# Designing a minibinder for L-dopachrome isomerase

The target is L-dopachrome isomerase from Saitoella complicata.

Target sequence: MPVVDLTVNFRISESAHLGRDLIKDLHAFSVETLKKPSKYMCVKINEHALMAFDGTFDPAFNLHITCLGVDVQQNKEIIAAYTKFLSEKFGLPGDRGYVRVVDPGRENIGPGFEEDARRYRHRECENQDTRNIM

Starting binder: NNNSSASKESHRVLFGLARHMIKKGYPPEEIKALLRQFMKNQGFSKKEQRESMAKIEAIIRAAQ

In silico complex, binder last:
Amino acid sequence: MPVVDLTVNFRISESAHLGRDLIKDLHAFSVETLKKPSKYMCVKINEHALMAFDGTFDPAFNLHITCLGVDVQQNKEIIAAYTKFLSEKFGLPGDRGYVRVVDPGRENIGPGFEEDARRYRHRECENQDTRNIM
Amino acid sequence: NNNSSASKESHRVLFGLARHMIKKGYPPEEIKALLRQFMKNQGFSKKEQRESMAKIEAIIRAAQ
């Protein structure tokens, strides 16, 4: 259930179709880089944020990645990969923002179903309605 | 405005978006329209807009 949350302090797209296309690219890159399936992946771009970086309002970014099952070595590789991606794809210099990768722990992220919860459908004979698990 | 100037970061993002749209095969007129609006939003002077657009047009031609 990765969340890839990019914030920029400028208008990165003036059209819906360019915006969706940028999202598609970030989504596809995230599937490969985080080694997680496309299902349950959330990718968002927040643009035109009131944000300064290093004391200026020049183009900058902040990228938050929430991903289960990542460790220190994977985090270093993930940070480097996203830094390169942002620079090559969007022209965002690597020194104009931070990339943050956090493993929230399974208990601290939804939905009420995880990969193991998909197996829960086979346990329906236990007469448990899981629709209230968020 | 005789001292208007877009940041170097704005120029880098401009060309990053240009390369992205070119690689995706966007129609040239759409690429130019979107990048003109980006330059307007980022405070490019008219001179900067003309010079940058000429470079964008060259990149588009080279990609065809």

All structures, and all judgments of whether a mutation strengthens, weakens or preserves binding, are computed rather than measured.

## Step 1

Problem: Does phenylalanine in place of the binder's His20 help or harm binding?

Solution: It helps, by prediction. In helix 1, histidine lies against the target's Leu22 and Asp25, hydrogen-bonding to the latter. Phenylalanine gives up that bond but also reaches Leu18 and Asp21. Covering both leucines with a nonpolar ring probably outweighs the loss. This variant becomes the parent sequence.

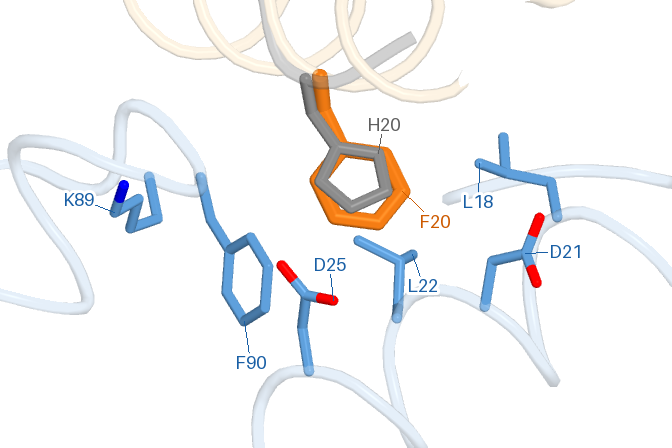
Phenylalanine (orange) in place of binder His20 (gray), with target residues in blue, including Leu18, Asp21, Leu22 and Asp25. Throughout, dashed lines are the polar contacts of just the one model drawn; only those that persist from model to model count as bonds in the text.

## Step 2

Problem: Do serine in place of the binder's Gly16 and tyrosines in place of Phe20 and Gln42 compromise target recognition?

Solution: Yes, predicted recognition suffers, and the parent sequence stays. All three gain hydrogen bonds to the target: Ser16 to the Gly91 backbone, Tyr20 to Asp25 and the Asp21 backbone, and Tyr42 to His48 and the Arg11 backbone. These gains do not explain the decline, though stripping water from polar groups can be costly.

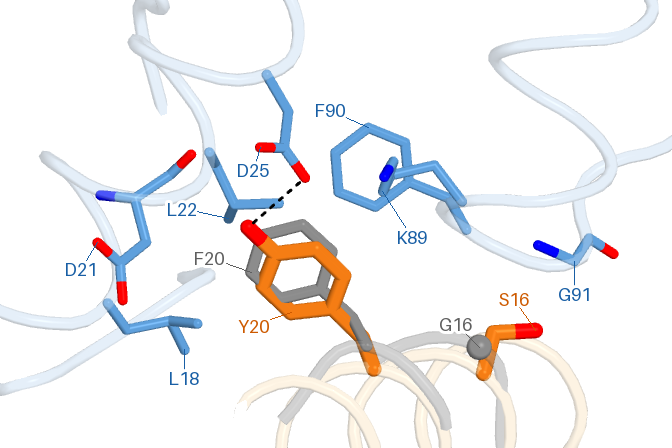
Tyrosine and serine in place of binder Phe20 and Gly16, with target Asp21, Asp25, Phe90 and Gly91.

## Step 3

Problem: Do leucine in place of binder Gly16, arginine in place of Phe20 and glutamine in place of Glu30 undermine what the parent sequence does well?

Solution: Yes, severely, in the model. The binder changes pose: Arg20 pairs with the target's Asp54 instead of covering its leucines, and position 30 loses its bond to target His17. No single mutation can be blamed, and all are dropped.

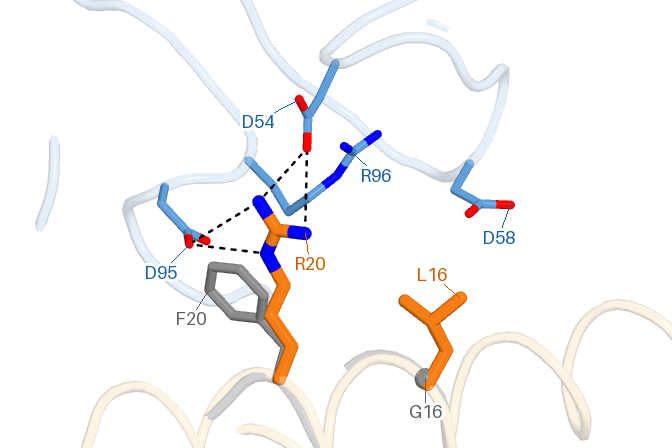
Arginine and leucine in place of binder Phe20 and Gly16, with target Asp54, Asp58 and Arg96, the parent overlaid on the variant's pose.

## Step 4

Problem: Does leucine in place of the binder's Ala18 help or harm?

Solution: Neither, really, as predicted. This helix 1 position has no lasting contact with the target in either form, so the added bulk has nothing there to cover. Ala18 stays.

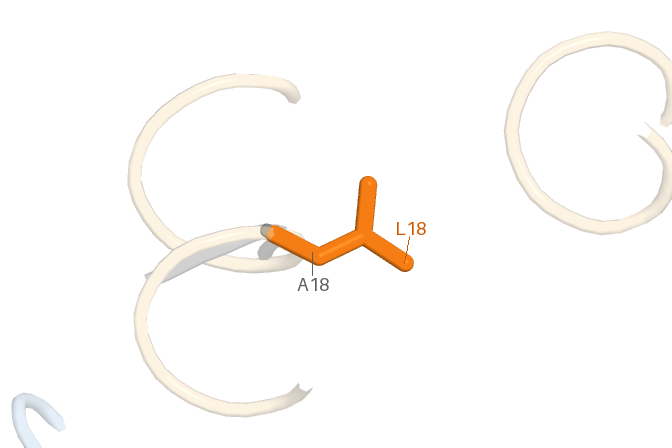
Leucine in place of binder Ala18, with no target residue nearby.

## Step 5

Problem: Is recognition compromised by aspartate in place of the binder's Ser7, isoleucine in place of Val13 and lysine in place of Tyr26?

Solution: Yes, predicted recognition falls sharply, and no reliable pose emerges. In the parent sequence, Ser7 touches target Asp58, Val13 meets target Phe10 and Leu92, and Tyr26 bonds to target His17, Leu18 and Asp21. Losing the tyrosine or placing an acid beside Asp58 could be responsible. The variant is discarded.

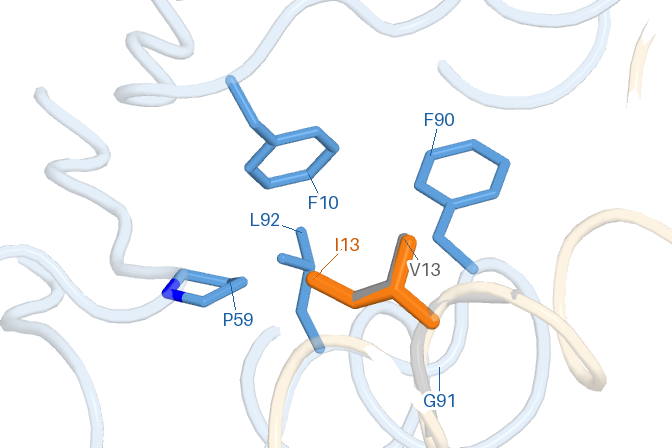
Isoleucine in place of binder Val13, overlaid on the parent's pose, with target Phe10, Pro59 and Leu92.

## Step 6

Problem: Does arginine in place of binder Lys24 undermine the parent sequence?

Solution: No, predicted binding keeps pace. This helix 1 lysine forms a salt bridge with the target's Asp25, and arginine bridges both Asp21 and Asp25. Either positive side chain seems to suit these acids, and Lys24 stays.

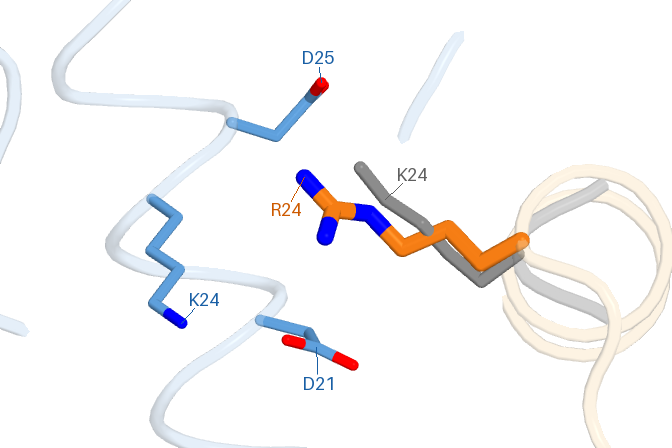
Arginine in place of binder Lys24, with target Asp21 and Asp25.

## Step 7

Problem: Put plainly, does valine in place of the binder's Lys23 help or harm?

Solution: Neither, according to the model. Valine removes a helix 1 positive charge near the target's Lys89 and makes no lasting contact itself. Any repulsion between the lysines is probably minor. The parent sequence is unchanged.

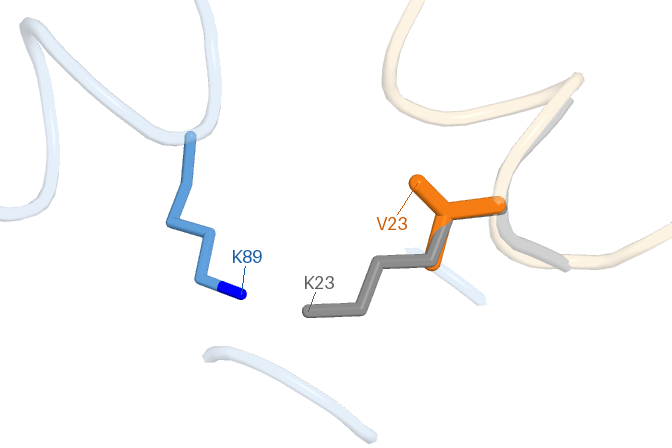
Valine in place of binder Lys23, with target Lys89.

## Step 8

Problem: Do tyrosine in place of the binder's Glu9, phenylalanine in place of Glu30 and valine in place of Leu34 compromise recognition?

Solution: Yes, greatly, and the prediction cannot place the binder with confidence. Previously, Glu9 lies against target Asp58, Pro59, Pro93 and Arg96, Glu30 bonds to target His17, and Leu34 touches target Ser15. Phenylalanine cannot make that hydrogen bond, which is one possible cause. None is kept.

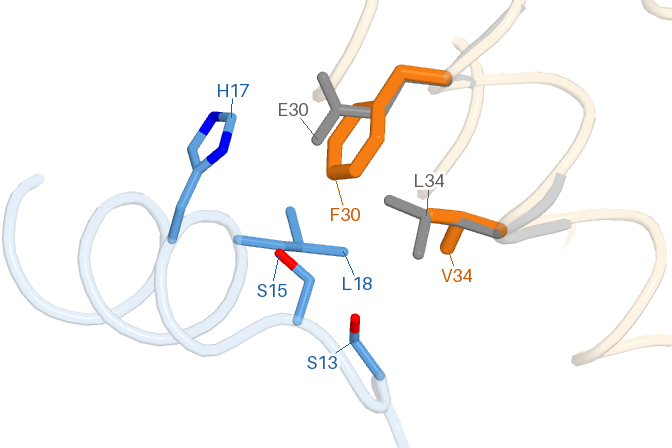
Phenylalanine and valine in place of binder Glu30 and Leu34, overlaid on the parent's pose, with target Ser15, His17 and Leu18.

## Step 9

Problem: Is the parent sequence undermined by tyrosine in place of its Phe20, valine in place of Tyr26 and alanine in place of Glu30?

Solution: Yes, predicted binding is far worse. The pose changes, taking Tyr20 to the target's Pro93 and Asp95. Neither small side chain can hydrogen-bond around target His17, which may release that end of the binder. The variant is dropped.

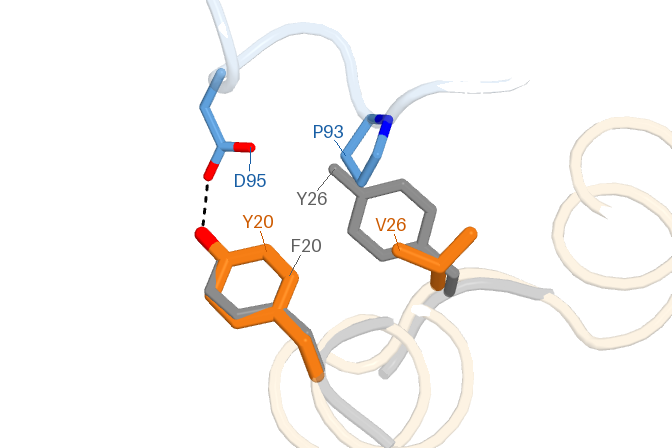
Tyrosine and valine in place of binder Phe20 and Tyr26, with target Pro93 and Asp95, the parent overlaid on the variant's pose.

## Step 10

Problem: Does serine in place of the binder's Ile59 help or harm?

Solution: Neither, in the model. This helix 3 position has no steady partner on the target, whether nonpolar or polar. The mutation is not carried forward.

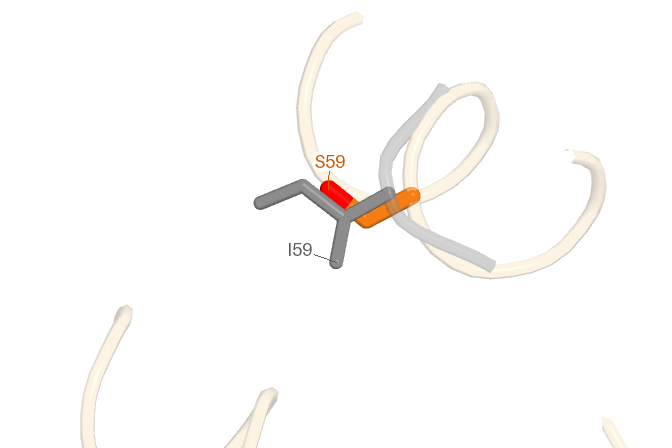
Serine in place of binder Ile59, with no target residue nearby.

## Step 11

Problem: Does histidine in place of the binder's Tyr26 compromise recognition?

Solution: Yes, predicted recognition is much poorer. From the loop between helices 1 and 2, tyrosine rests against and hydrogen-bonds to the target's His17, Leu18 and Asp21. Histidine instead bonds to target Asp95 in another pose, perhaps because it is too short to span the original site. Tyr26 stays.

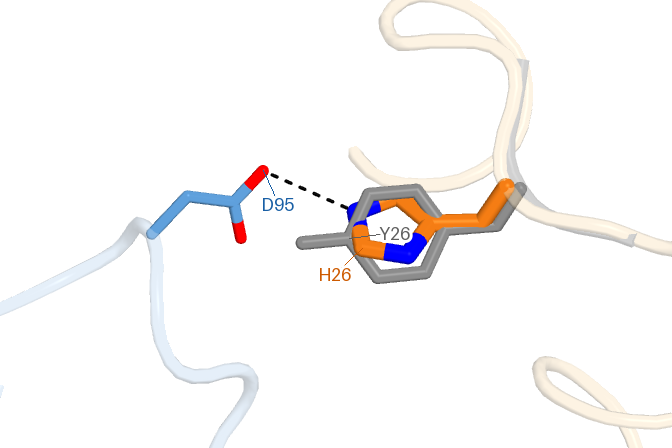
Histidine in place of binder Tyr26, with target Asp95, the parent overlaid on the variant's pose.

## Step 12

Problem: Does glutamine in place of binder Glu30 undermine what the parent sequence achieves?

Solution: Yes, badly, by prediction. The hydrogen bond from helix 2 to the target's His17 disappears and the pose changes. Glutamine is similar in size but neutral, so the negative charge probably matters. This loss may also contribute in steps 3, 8 and 9. Glu30 stays.

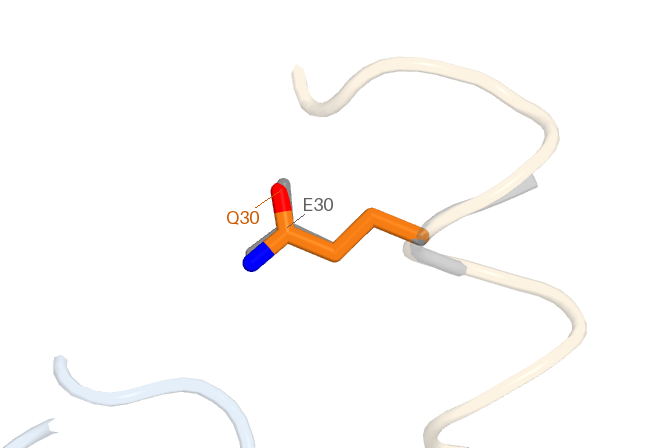
Glutamine in place of binder Glu30, the parent overlaid on the variant's pose, with no target residue nearby.

## Step 13

Problem: Do threonine in place of the binder's Arg12, isoleucine in place of Val13 and glutamate in place of Ile59 help or harm?

Solution: They help predicted binding, and this variant becomes the parent sequence. In helix 1, Thr12 keeps contact with target Pro93 and adds Gly91, while Ile13 keeps target Phe10 and Leu92 and adds Pro59. The binder's Glu9 gains a salt bridge to target Arg96, and its Glu59 has no steady target partner.

Isoleucine's extra carbon may fill the nonpolar patch better, but no mutation is isolated here. Its presence also suggests that the other mutations drive the result of step 5.

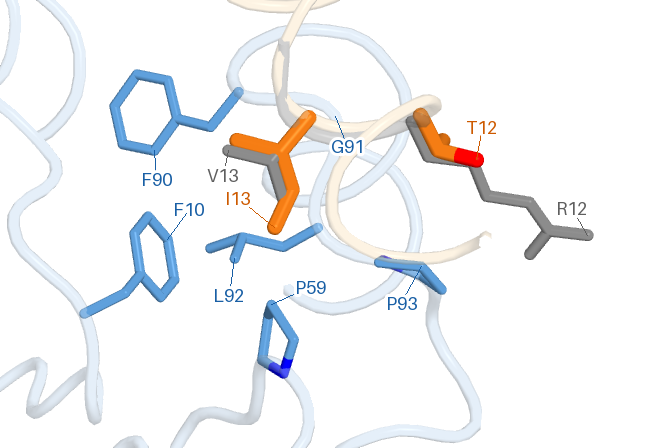
Isoleucine and threonine in place of binder Val13 and Arg12, with target Phe10, Pro59, Gly91, Leu92 and Pro93.

## Step 14

Problem: Does lysine in place of the binder's Tyr26, on its own, compromise recognition?

Solution: Yes, drastically, with no dependable pose predicted. Lysine could in principle pair with the target's Asp21, but its flexible chain is probably a poor substitute for a ring resting on His17 and Leu18. It is discarded.

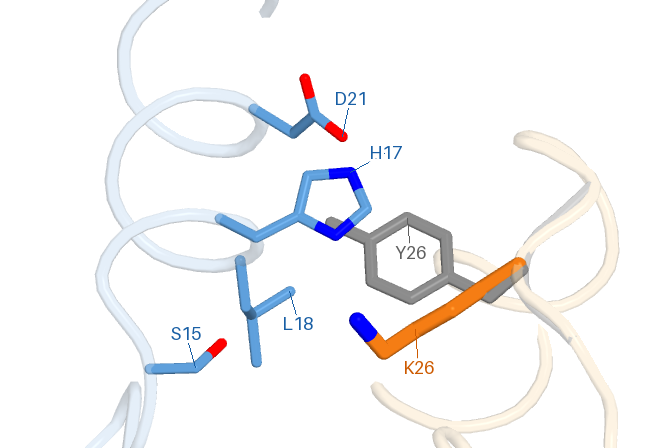
Lysine in place of binder Tyr26, overlaid on the parent's pose, with target His17, Leu18 and Asp21.

## Step 15

Problem: Does lysine in place of binder Gln37 undermine the parent sequence?

Solution: No, it keeps pace in the model. Both side chains reach from helix 2 to the target's Glu14. Despite the opposite charges, no salt bridge appears, and Gln37 stays.

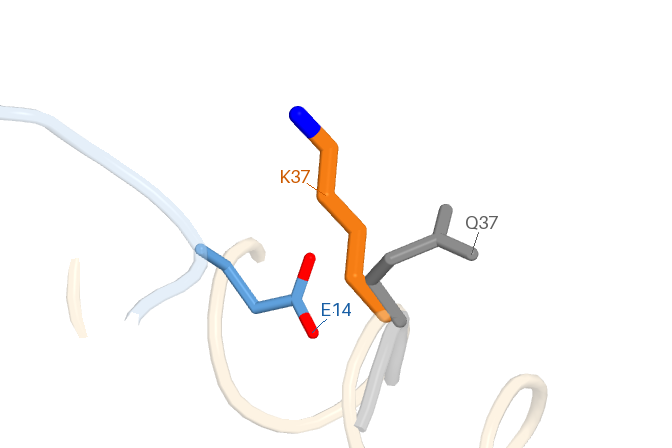
Lysine in place of binder Gln37, with target Glu14.

## Step 16

Problem: Does aspartate in place of the binder's Glu9 help or harm?

Solution: It harms predicted binding. Either acid in helix 1 touches the target's Pro59 and Pro93, forms a salt bridge with Arg96 and sits near the like-charged Asp58. The contacts do not explain the difference, though a shorter reach might strain the geometry. Glu9 stays.

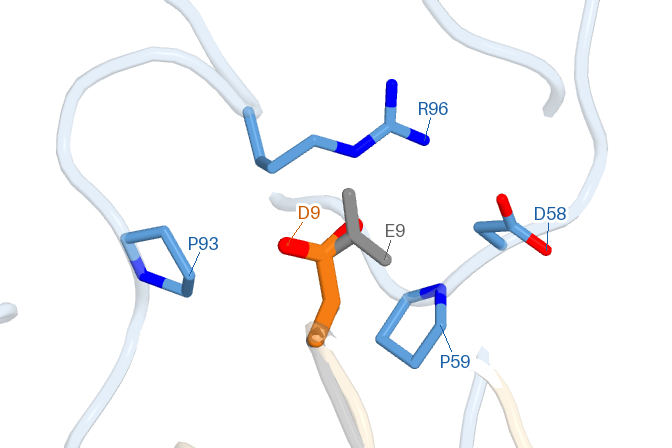
Aspartate in place of binder Glu9, with target Asp58, Pro59, Pro93 and Arg96.

## Step 17

Problem: Is recognition compromised by phenylalanine in place of the binder's Met21, glutamate in place of Lys24 and methionine in place of Gln37?

Solution: Yes, heavily, and the model finds no convincing pose. In the parent sequence, these positions meet the target's Leu18, Asp25 and Glu14, respectively. Turning the salt bridge with Asp25 into a repulsion is a plausible cause, but it is not tested alone. All three are dropped.

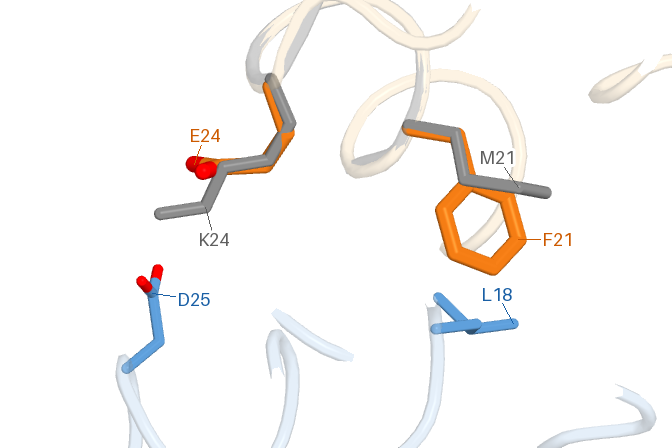
Glutamate and phenylalanine in place of binder Lys24 and Met21, overlaid on the parent's pose, with target Leu18 and Asp25.

## Step 18

Problem: Do asparagine in place of binder Thr12, methionine in place of Phe20 and arginine in place of Lys23 undermine the parent sequence?

Solution: Yes, predicted binding weakens. Phe20 covers the target's Leu18, Asp21, Leu22, Asp25 and Phe90, whereas methionine keeps only Leu22. Asn12 merely grazes target Gly91 and Pro93, and Arg23 remains near target Lys89. Thinner packing is the likely cause, and none is kept.

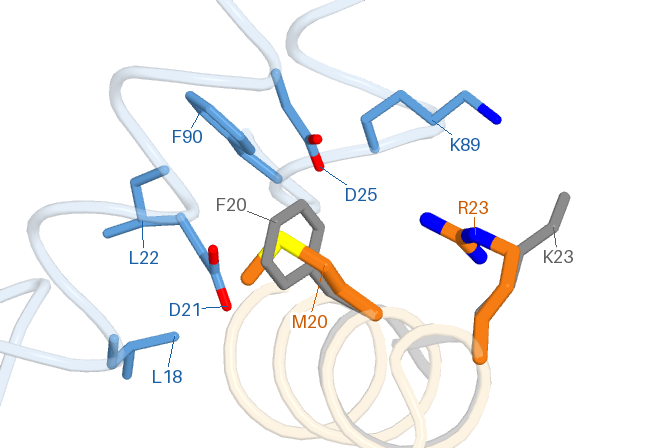
Methionine and arginine in place of binder Phe20 and Lys23, with target Leu18, Leu22, Lys89 and Phe90.

## Step 19

Problem: Does phenylalanine in place of the binder's Tyr26 help or harm?

Solution: It harms predicted binding greatly, leaving no trustworthy pose. Only the hydroxyl is removed, which suggests that tyrosine's hydrogen bonds to the target's Asp21 and His17 backbone supply something a ring alone cannot. Tyr26 stays.

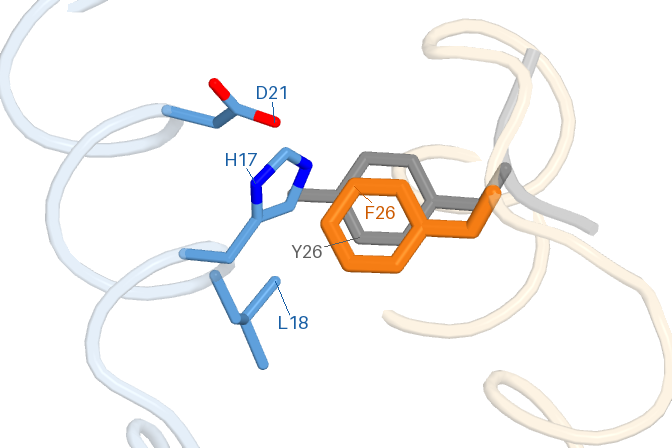
Phenylalanine in place of binder Tyr26, with target His17, Leu18 and Asp21.

## What the target wants

The best design combines the mutations of steps 1 and 13. It is predicted to bind far better than the starting binder, with a confidently modelled interface.

Final binder: NNNSSASKESHTILFGLARFMIKKGYPPEEIKALLRQFMKNQGFSKKEQRESMAKIEAEIRAAQ

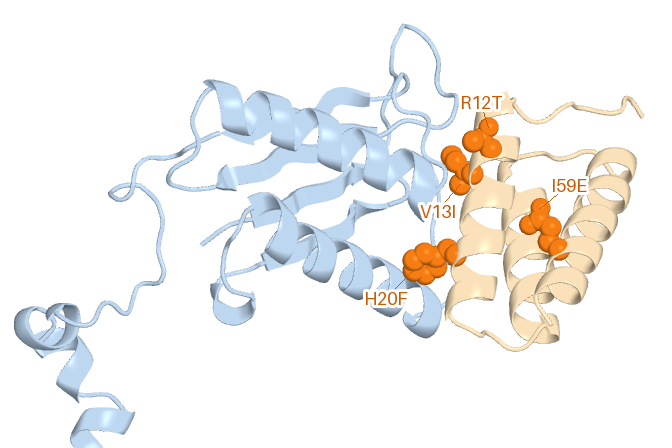
The final complex, with the target pale blue, the binder pale orange and side chains that differ from the start as orange spheres.

Along the target helix running through His17 and Asp25, the predictions favor a binder with tyrosine at 26 for both ring and hydroxyl, glutamate at 30 to bond with target His17, and phenylalanine at 20 to cover target Leu18 and Leu22. Lysine or arginine at 24 suits the nearby acids.

Against the target's loops, they favor glutamate over aspartate at binder position 9, beside target Arg96. Thr12 and the nonpolar Ile13 also sit here in the binder, though their benefit is seen only jointly with Glu59.

The predictions argue against replacing the binder's Tyr26 or Glu30, even with close relatives, and more tentatively against an acid at 24 or a polar or flexible side chain at 20. The single mutations tried at binder positions 18, 23, 37 and 59 make little predicted difference, and extra hydrogen bonds or salt bridges do not by themselves ensure better predicted binding.